# Fitting a nanobody to a helix and its neighbouring loops on TnpB

How does a binder grip a surface where hydrophobic side chains, charges and exposed backbone lie side by side? It has to cover the oily parts while finding partners for the polar groups it takes out of water. The IS66 family insertion sequence element accessory protein TnpB poses this problem at a site built mainly from a helix and nearby loops. All structures and binding effects here are computed estimates, which only experiments could confirm.

The target sequence: MGIEAVCGAAESKSGMYWVVGASVDFRCGAERLLMQVREVLGRNPLDGSAFVFRNRRSNRIKVLRVDAQGVWLATRRLHEGRFCWVSALEPMASLTRRQFRWLCAGVDWQRLSASLPLEMQV

The starting nanobody: QLQLVESGGGLVQAGGSLRLSCTASGSNYRMGWFRQGPGKEREFVAVISRSGGLTYYVDSVKGRFTISRDNAKNTLYLQMNSLKSEDTAVYYCAATPEGSINGAKYWGKGTRVTVSS

Modelled complex:
């Protein structure tokens, strides 16, 4: 079961998609990451938003999301290479749903976004 | 209306240390440090929770910089150790009464840090 099936667009009705710029300690579980989002980043993790974190090497991600039944924490590791990440100019950044799915799939979403006209803003 | 005043900047040699301070005219804010180097965009450095119990750092400063606060004095600190030339920047204190630090509403005027090699 892929990360897209667990955290796919069908479950994200009105929430936002956040990429956290700096790495985090991947020994942190869901509860510690929820505290980080709420207390430090200042976002409500219970509003249907998804948050993606990376380890220092950027070869692993964790996707955190809360729904009506509980808390999802999905992990993905690349066999080789690194996930394409935002610059650390800000603590976190919002992505479109498409960009979030590309990021989590390990695709160079920044290059894809730059090469396609975004006329699909609905 | 919150006012933020930074101090403690100066000239320091690589490998040295500096401590920045930011005095706030009020309390109970999520606070952080940002910096802008010559010819660069302003970048995130560190954020601290209202209580001071949780912190978050940009990767390039982890292990070298420590953010802290004294809520009794409404003062935010940044202890900067093992300074490198790339740490040269104007350092800004930022605060938000609500919401994300990404959208911080209140900013200081900055304090200049120059690291000579």

Numbering is sequential along each chain and follows no antibody scheme. Every substitution is in the binder, and each step is compared with the baseline, the best design so far.

## The binder's long loop and the end of the target helix

Is the N102Y variant predicted to bind worse than the baseline? Yes, far worse. In the binder's long third loop, N102 hydrogen-bonds to target E90 and to the backbone of target M92. Tyrosine rests against target E90 and P91 without those bonds, and binder S100 and I101 lose contacts too. The ring is probably a poor substitute for a compact amide that can both donate and accept hydrogen bonds.

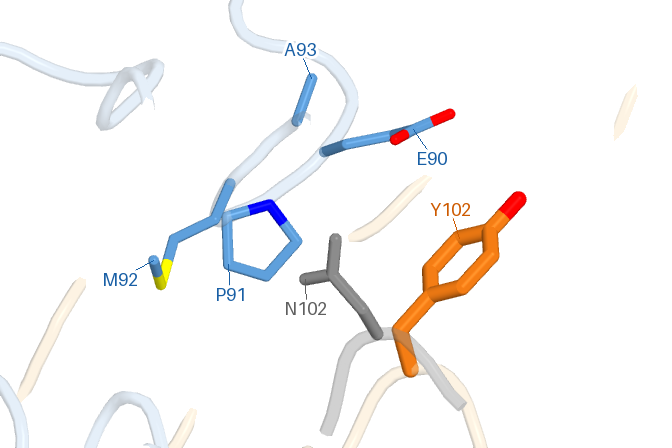
N102Y beside target E90, P91 and M92, with the old side chain in gray, the new one in orange and the target residues in blue. In every panel, a dashed line is a polar contact in that particular model; some don't hold up in repeat predictions, and the text doesn't count them.

Any computed binding penalty from I101V? Yes, a large one. Binder I101 lies against target P91, whereas the valine variant cannot be placed on the target with confidence. Valine is only one carbon shorter, so that contact hardly explains the size of the loss; isoleucine may also support the loop's shape.

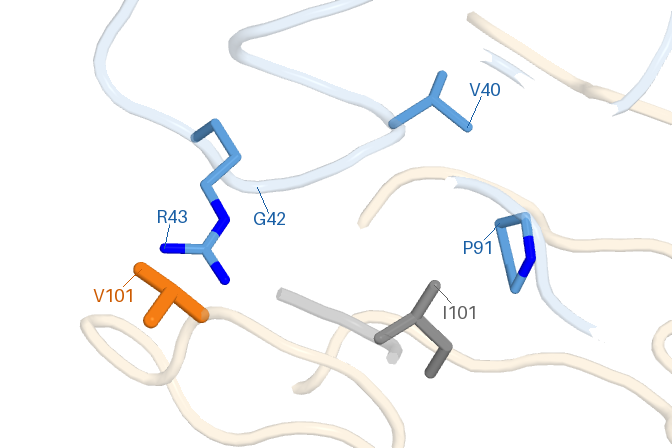
I101V laid onto the earlier design's pose, near target V40, G42, R43 and P91.

Should I expect R30S to boost binding? No, expect a steep decline. Binder R30 hydrogen-bonds to the backbone of target E39 and leans on target V40, near the end of the helix. With serine, no reliable bound arrangement emerges, presumably because so short a side chain cannot span the gap.

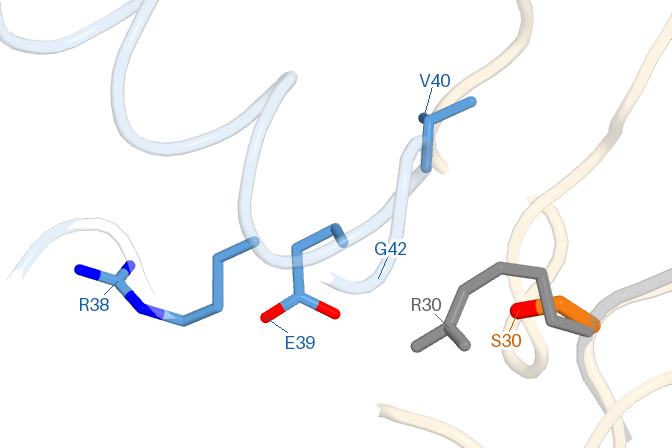
R30S laid onto the earlier design's pose, near target R38, E39 and V40.

Which way do T55Y and G103E together shift predicted affinity? Upward, and both are carried forward. Binder position 55 keeps its hydrogen bond to target Q36, which it makes through its backbone. Binder G103 has no steady target contact, while glutamate just reaches target R43 and may add a charge attraction. The gain comes although binder Y56 loses its packing with target V40, S100 its bond to the target L41 backbone, and I101 its packing with target P91. Neither substitution can be credited alone.

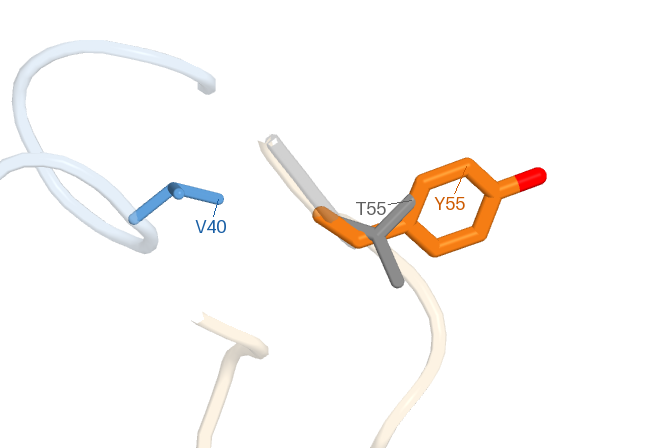
T55Y shown with target V40.

Is a variant with V47Y and S100G modelled as a weaker binder than this baseline? Yes, much weaker. Binder V47 only grazes target V40, and S100 brushes target L41, G42, R43 and P91. The variant has no dependable placement. Tyrosine could crowd the helix, or glycine could make the loop too flexible, but this step cannot separate the two.

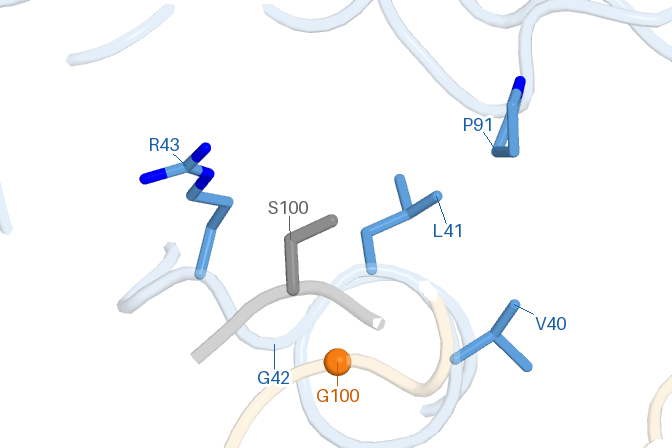
S100G beside target L41, G42, R43 and P91.

Does N102E carry a predicted binding penalty? Yes, a heavy one. Binder N102 now hydrogen-bonds to target E90 and sits against both E90 and P91; with glutamate, the binding mode becomes uncertain. Repulsion between the acids is a plausible cause. Since uncharged tyrosine also fares badly, the position seems to favor a small, neutral hydrogen-bond donor.

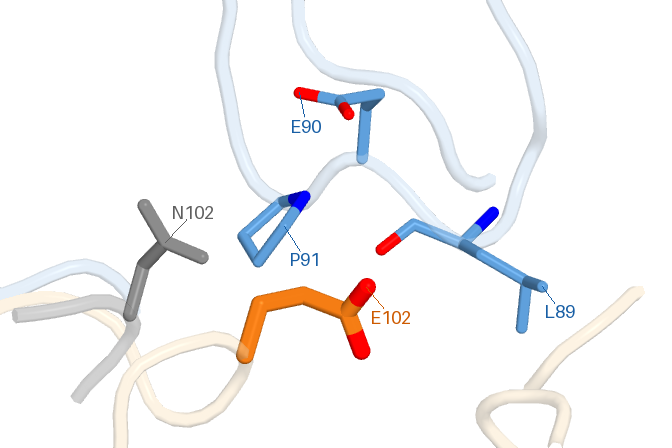
N102E beside target L89, E90 and P91.

## The helix face around target E39 and V40

Should I expect stronger binding from V47F with S49Y? No, expect it to fall sharply. In the baseline, binder V47 lightly touches target V40 and S49 rests on target E39. With aromatic rings at both positions, the model finds no convincing complex. Crowding against the helix is a reasonable inference, though this pair does not show which ring is responsible.

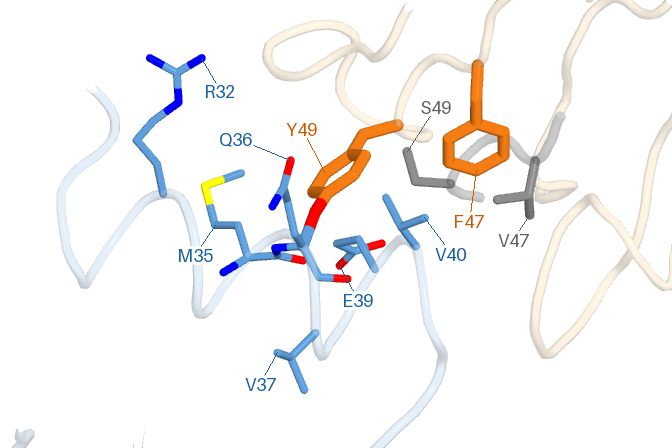
S49Y and V47F beside target M35, Q36, E39 and V40.

In which direction does R30K move computed affinity? Downward, by a long way. Binder R30 here hydrogen-bonds to the backbone of target R38 and E39 and lies against target V40. Lysine only skims this region, and binder S49 also loses its packing with target E39. Positive charge alone appears insufficient. Arginine's longer reach and branched tip probably suit the backbone carbonyls left exposed where a helix ends.

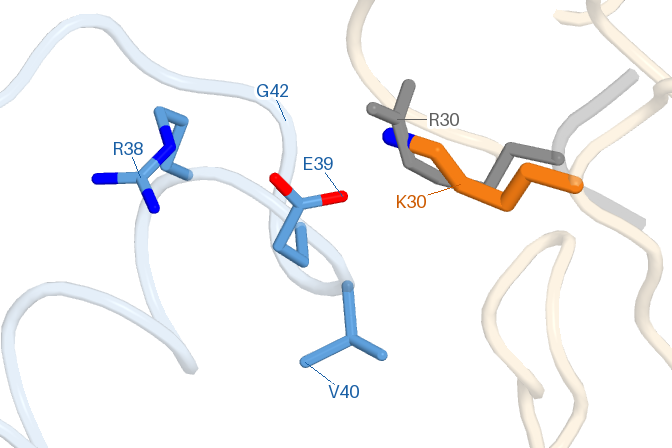
R30K beside target R38, E39, V40 and G42.

Is the variant carrying L54F and G99A expected to bind worse? Yes, far worse. Phenylalanine covers target M35, E39 and V40 as leucine does, and alanine, like glycine, hardly meets target G42. Elsewhere, binder Y56 loses its hydrogen bond to the backbone of target P91. These small differences do not explain so large a drop or single out either substitution.

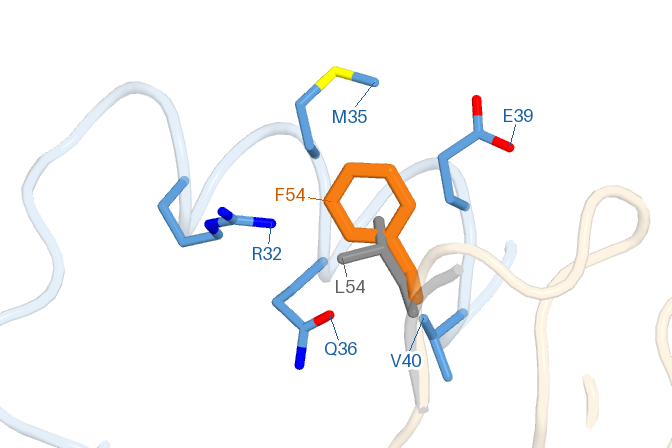
L54F beside target M35, Q36, E39 and V40.

Any predicted penalty from S49Y on its own? Yes, a severe one. Serine fits against target E39, while the tyrosine variant has no trustworthy bound position. This substitution is therefore damaging even without V47F, probably because the space beside the helix is too tight for a ring.

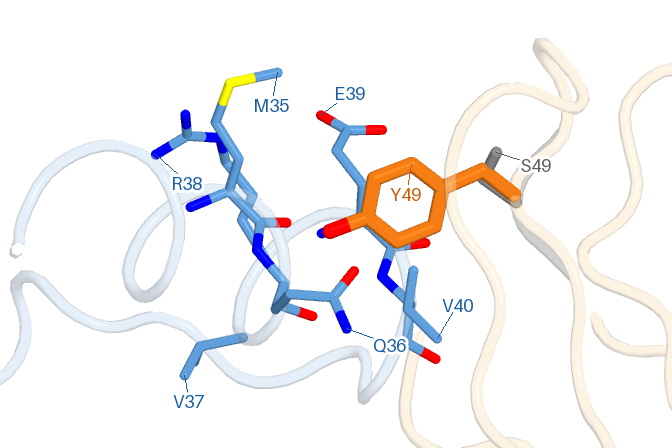
S49Y laid onto the earlier design's pose, near target M35, Q36, E39 and V40.

Should I expect S49N to boost binding? Yes, a boost is predicted, and N49 joins the baseline. Asparagine keeps serine's packing against target E39 and adds a hydrogen bond to it. Its amide seems long enough to reach the carboxylate, yet small enough to avoid the crowding suspected for tyrosine.

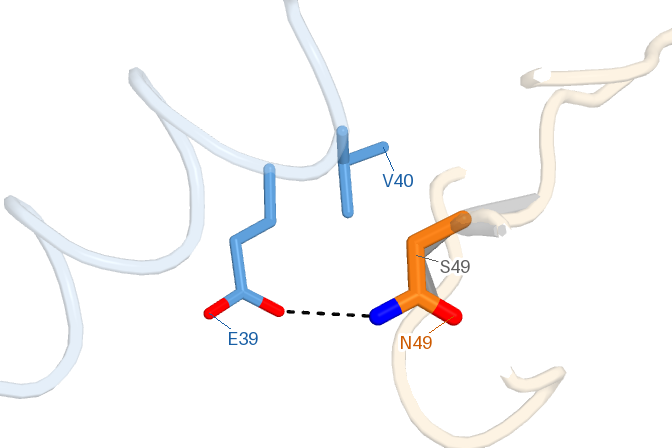
S49N beside target E39 and V40.

## The patch around target V20, A22, L41 and P91

Which way do Y56R and S100T send modelled affinity? Sharply downward. Binder Y56 nestles among target V20, A22, L41 and P91, with hydrogen bonds to the backbone of A22 and P91, while binder S100 makes only glancing contacts. The variant cannot be positioned reliably. Putting a charge into this largely hydrophobic patch is a likely cost, but threonine may contribute as well.

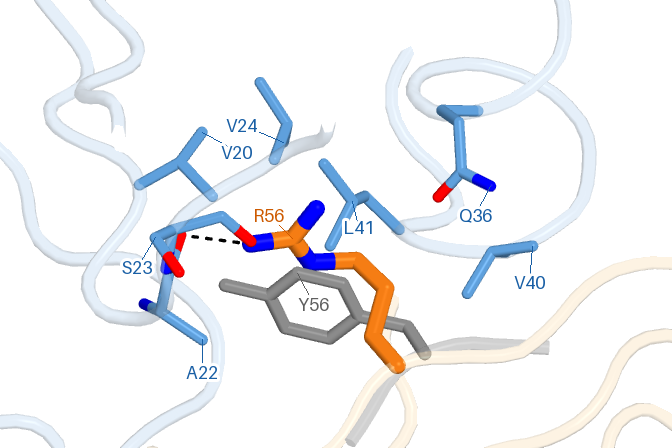
Y56R beside target V20, A22, S23 and L41.

Is Y56N predicted to bind worse than the baseline? Yes, worse. Asparagine only brushes target V20, A22, S23, Q36 and V40, and loses tyrosine's close packing and hydrogen bonds. This isolated substitution suggests that the position needs a broad ring to bridge parts of the target that lie far apart in sequence.

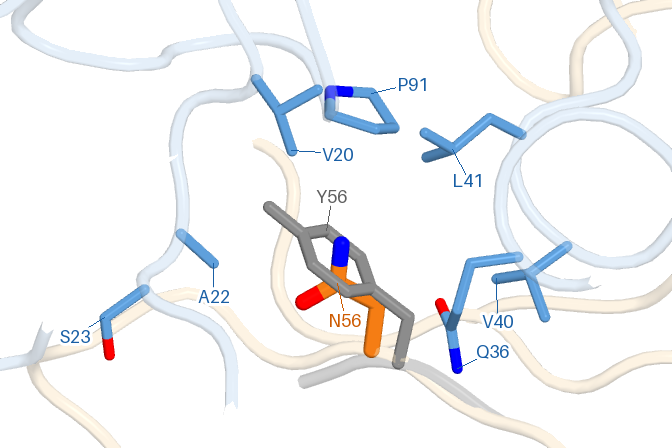
Y56N among target V20, A22, L41 and P91.

## From the target helix to R43

Does S100P bring a computed binding penalty? None; it brings a bonus, and P100 is carried forward. Serine sits loosely beside target L41, G42 and R43, whereas proline settles against R43. Its ring offers a nonpolar surface and restricts the backbone, which may hold the binder's loop in a shape suited to binding. Serine makes no hydrogen bond to the target in the preceding baseline, so losing its hydroxyl probably costs little.

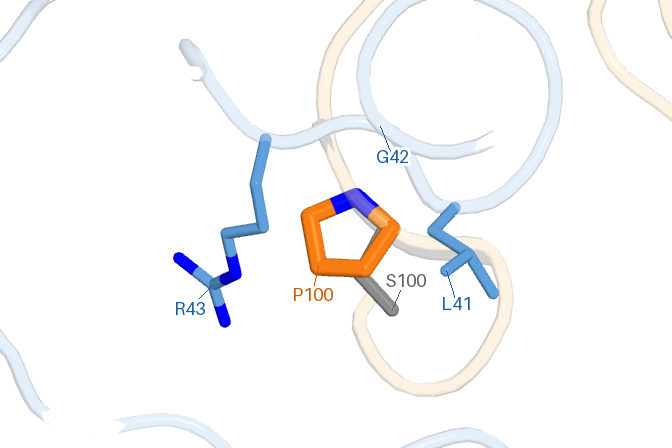
S100P beside target L41, G42 and R43.

Should I expect V47F alone to strengthen binding? No, expect a large decline. Binder V47 now sits snugly against target V40, and phenylalanine leaves the complex without a well-defined arrangement. Every variant with an aromatic ring here fares badly, which suggests room for only a small side chain.

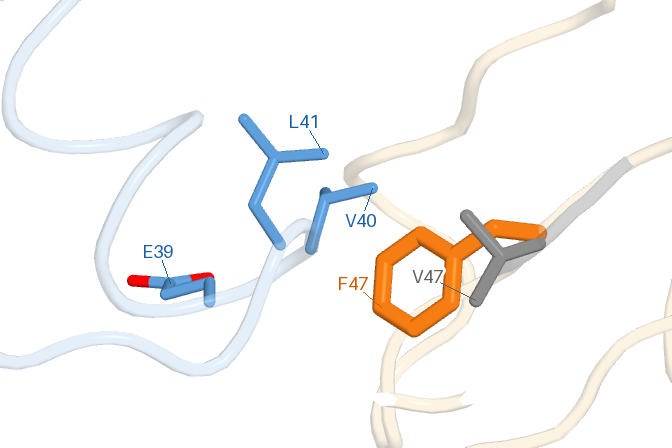
V47F laid onto the earlier design's pose, near target E39, V40 and L41.

Where do R30V and E103W together take predicted affinity? Far downward, so the baseline stands. Binder R30 now hydrogen-bonds to the backbone of target R38, E39 and V40, while valine scarcely reaches E39. Binder E103 forms a salt bridge with target R43, which tryptophan replaces with packing. Both substitutions give up polar interactions. The serine and lysine results make the loss of R30 a likely cause, but the share due to E103W is unknown.

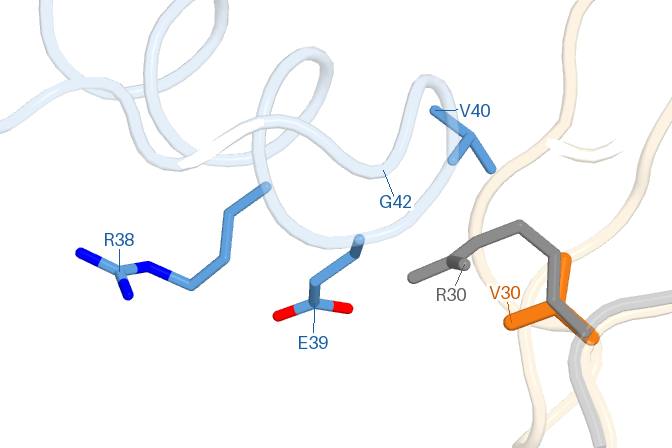
R30V beside target R38, E39, V40 and G42.

## The whole interface

The best design in the series carries S49N, T55Y, S100P and G103E. It is predicted to bind far better than the start, and its interface is modelled with confidence.

Its sequence: QLQLVESGGGLVQAGGSLRLSCTASGSNYRMGWFRQGPGKEREFVAVINRSGGLYYYVDSVKGRFTISRDNAKNTLYLQMNSLKSEDTAVYYCAATPEGPINEAKYWGKGTRVTVSS

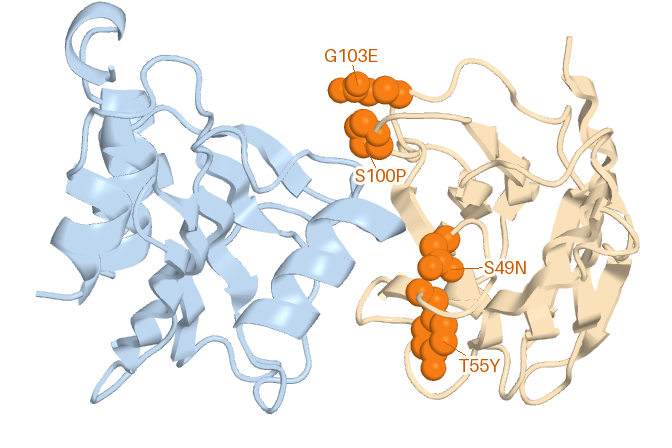
The final complex, with the target in pale blue, the binder in pale orange and the side chains that differ from the start as orange spheres.

What does this target want from a binder? Along the helix, the predictions favor arginine at binder position 30 to bond with the target backbone, a small hydrophobic valine at 47 against target V40, and asparagine at 49 to bond with target E39. Beside the helix they favor tyrosine at 56, spanning the hydrophobic patch. In the long loop they favor proline at 100 against target R43, isoleucine over valine at 101, and a neutral amide at 102 for target E90.

Binder Y55 and E103 are supported only as a pair, with E103 ending up in a salt bridge to target R43, and the case for L54 also rests on a paired step. Other contacts go untested: binder E41, E43 and F44 meet the loop around target L89, D59 and K62 bond to target S23, and D59 pairs with target R54.

The predictions argue against aromatic rings at binder positions 47 and 49, shorter replacements for R30 or Y56, and an acid or bulky ring at 102. Overall they favor compact side chains where the binder lies close to the helix, and polar groups of the length needed to reach a specific partner.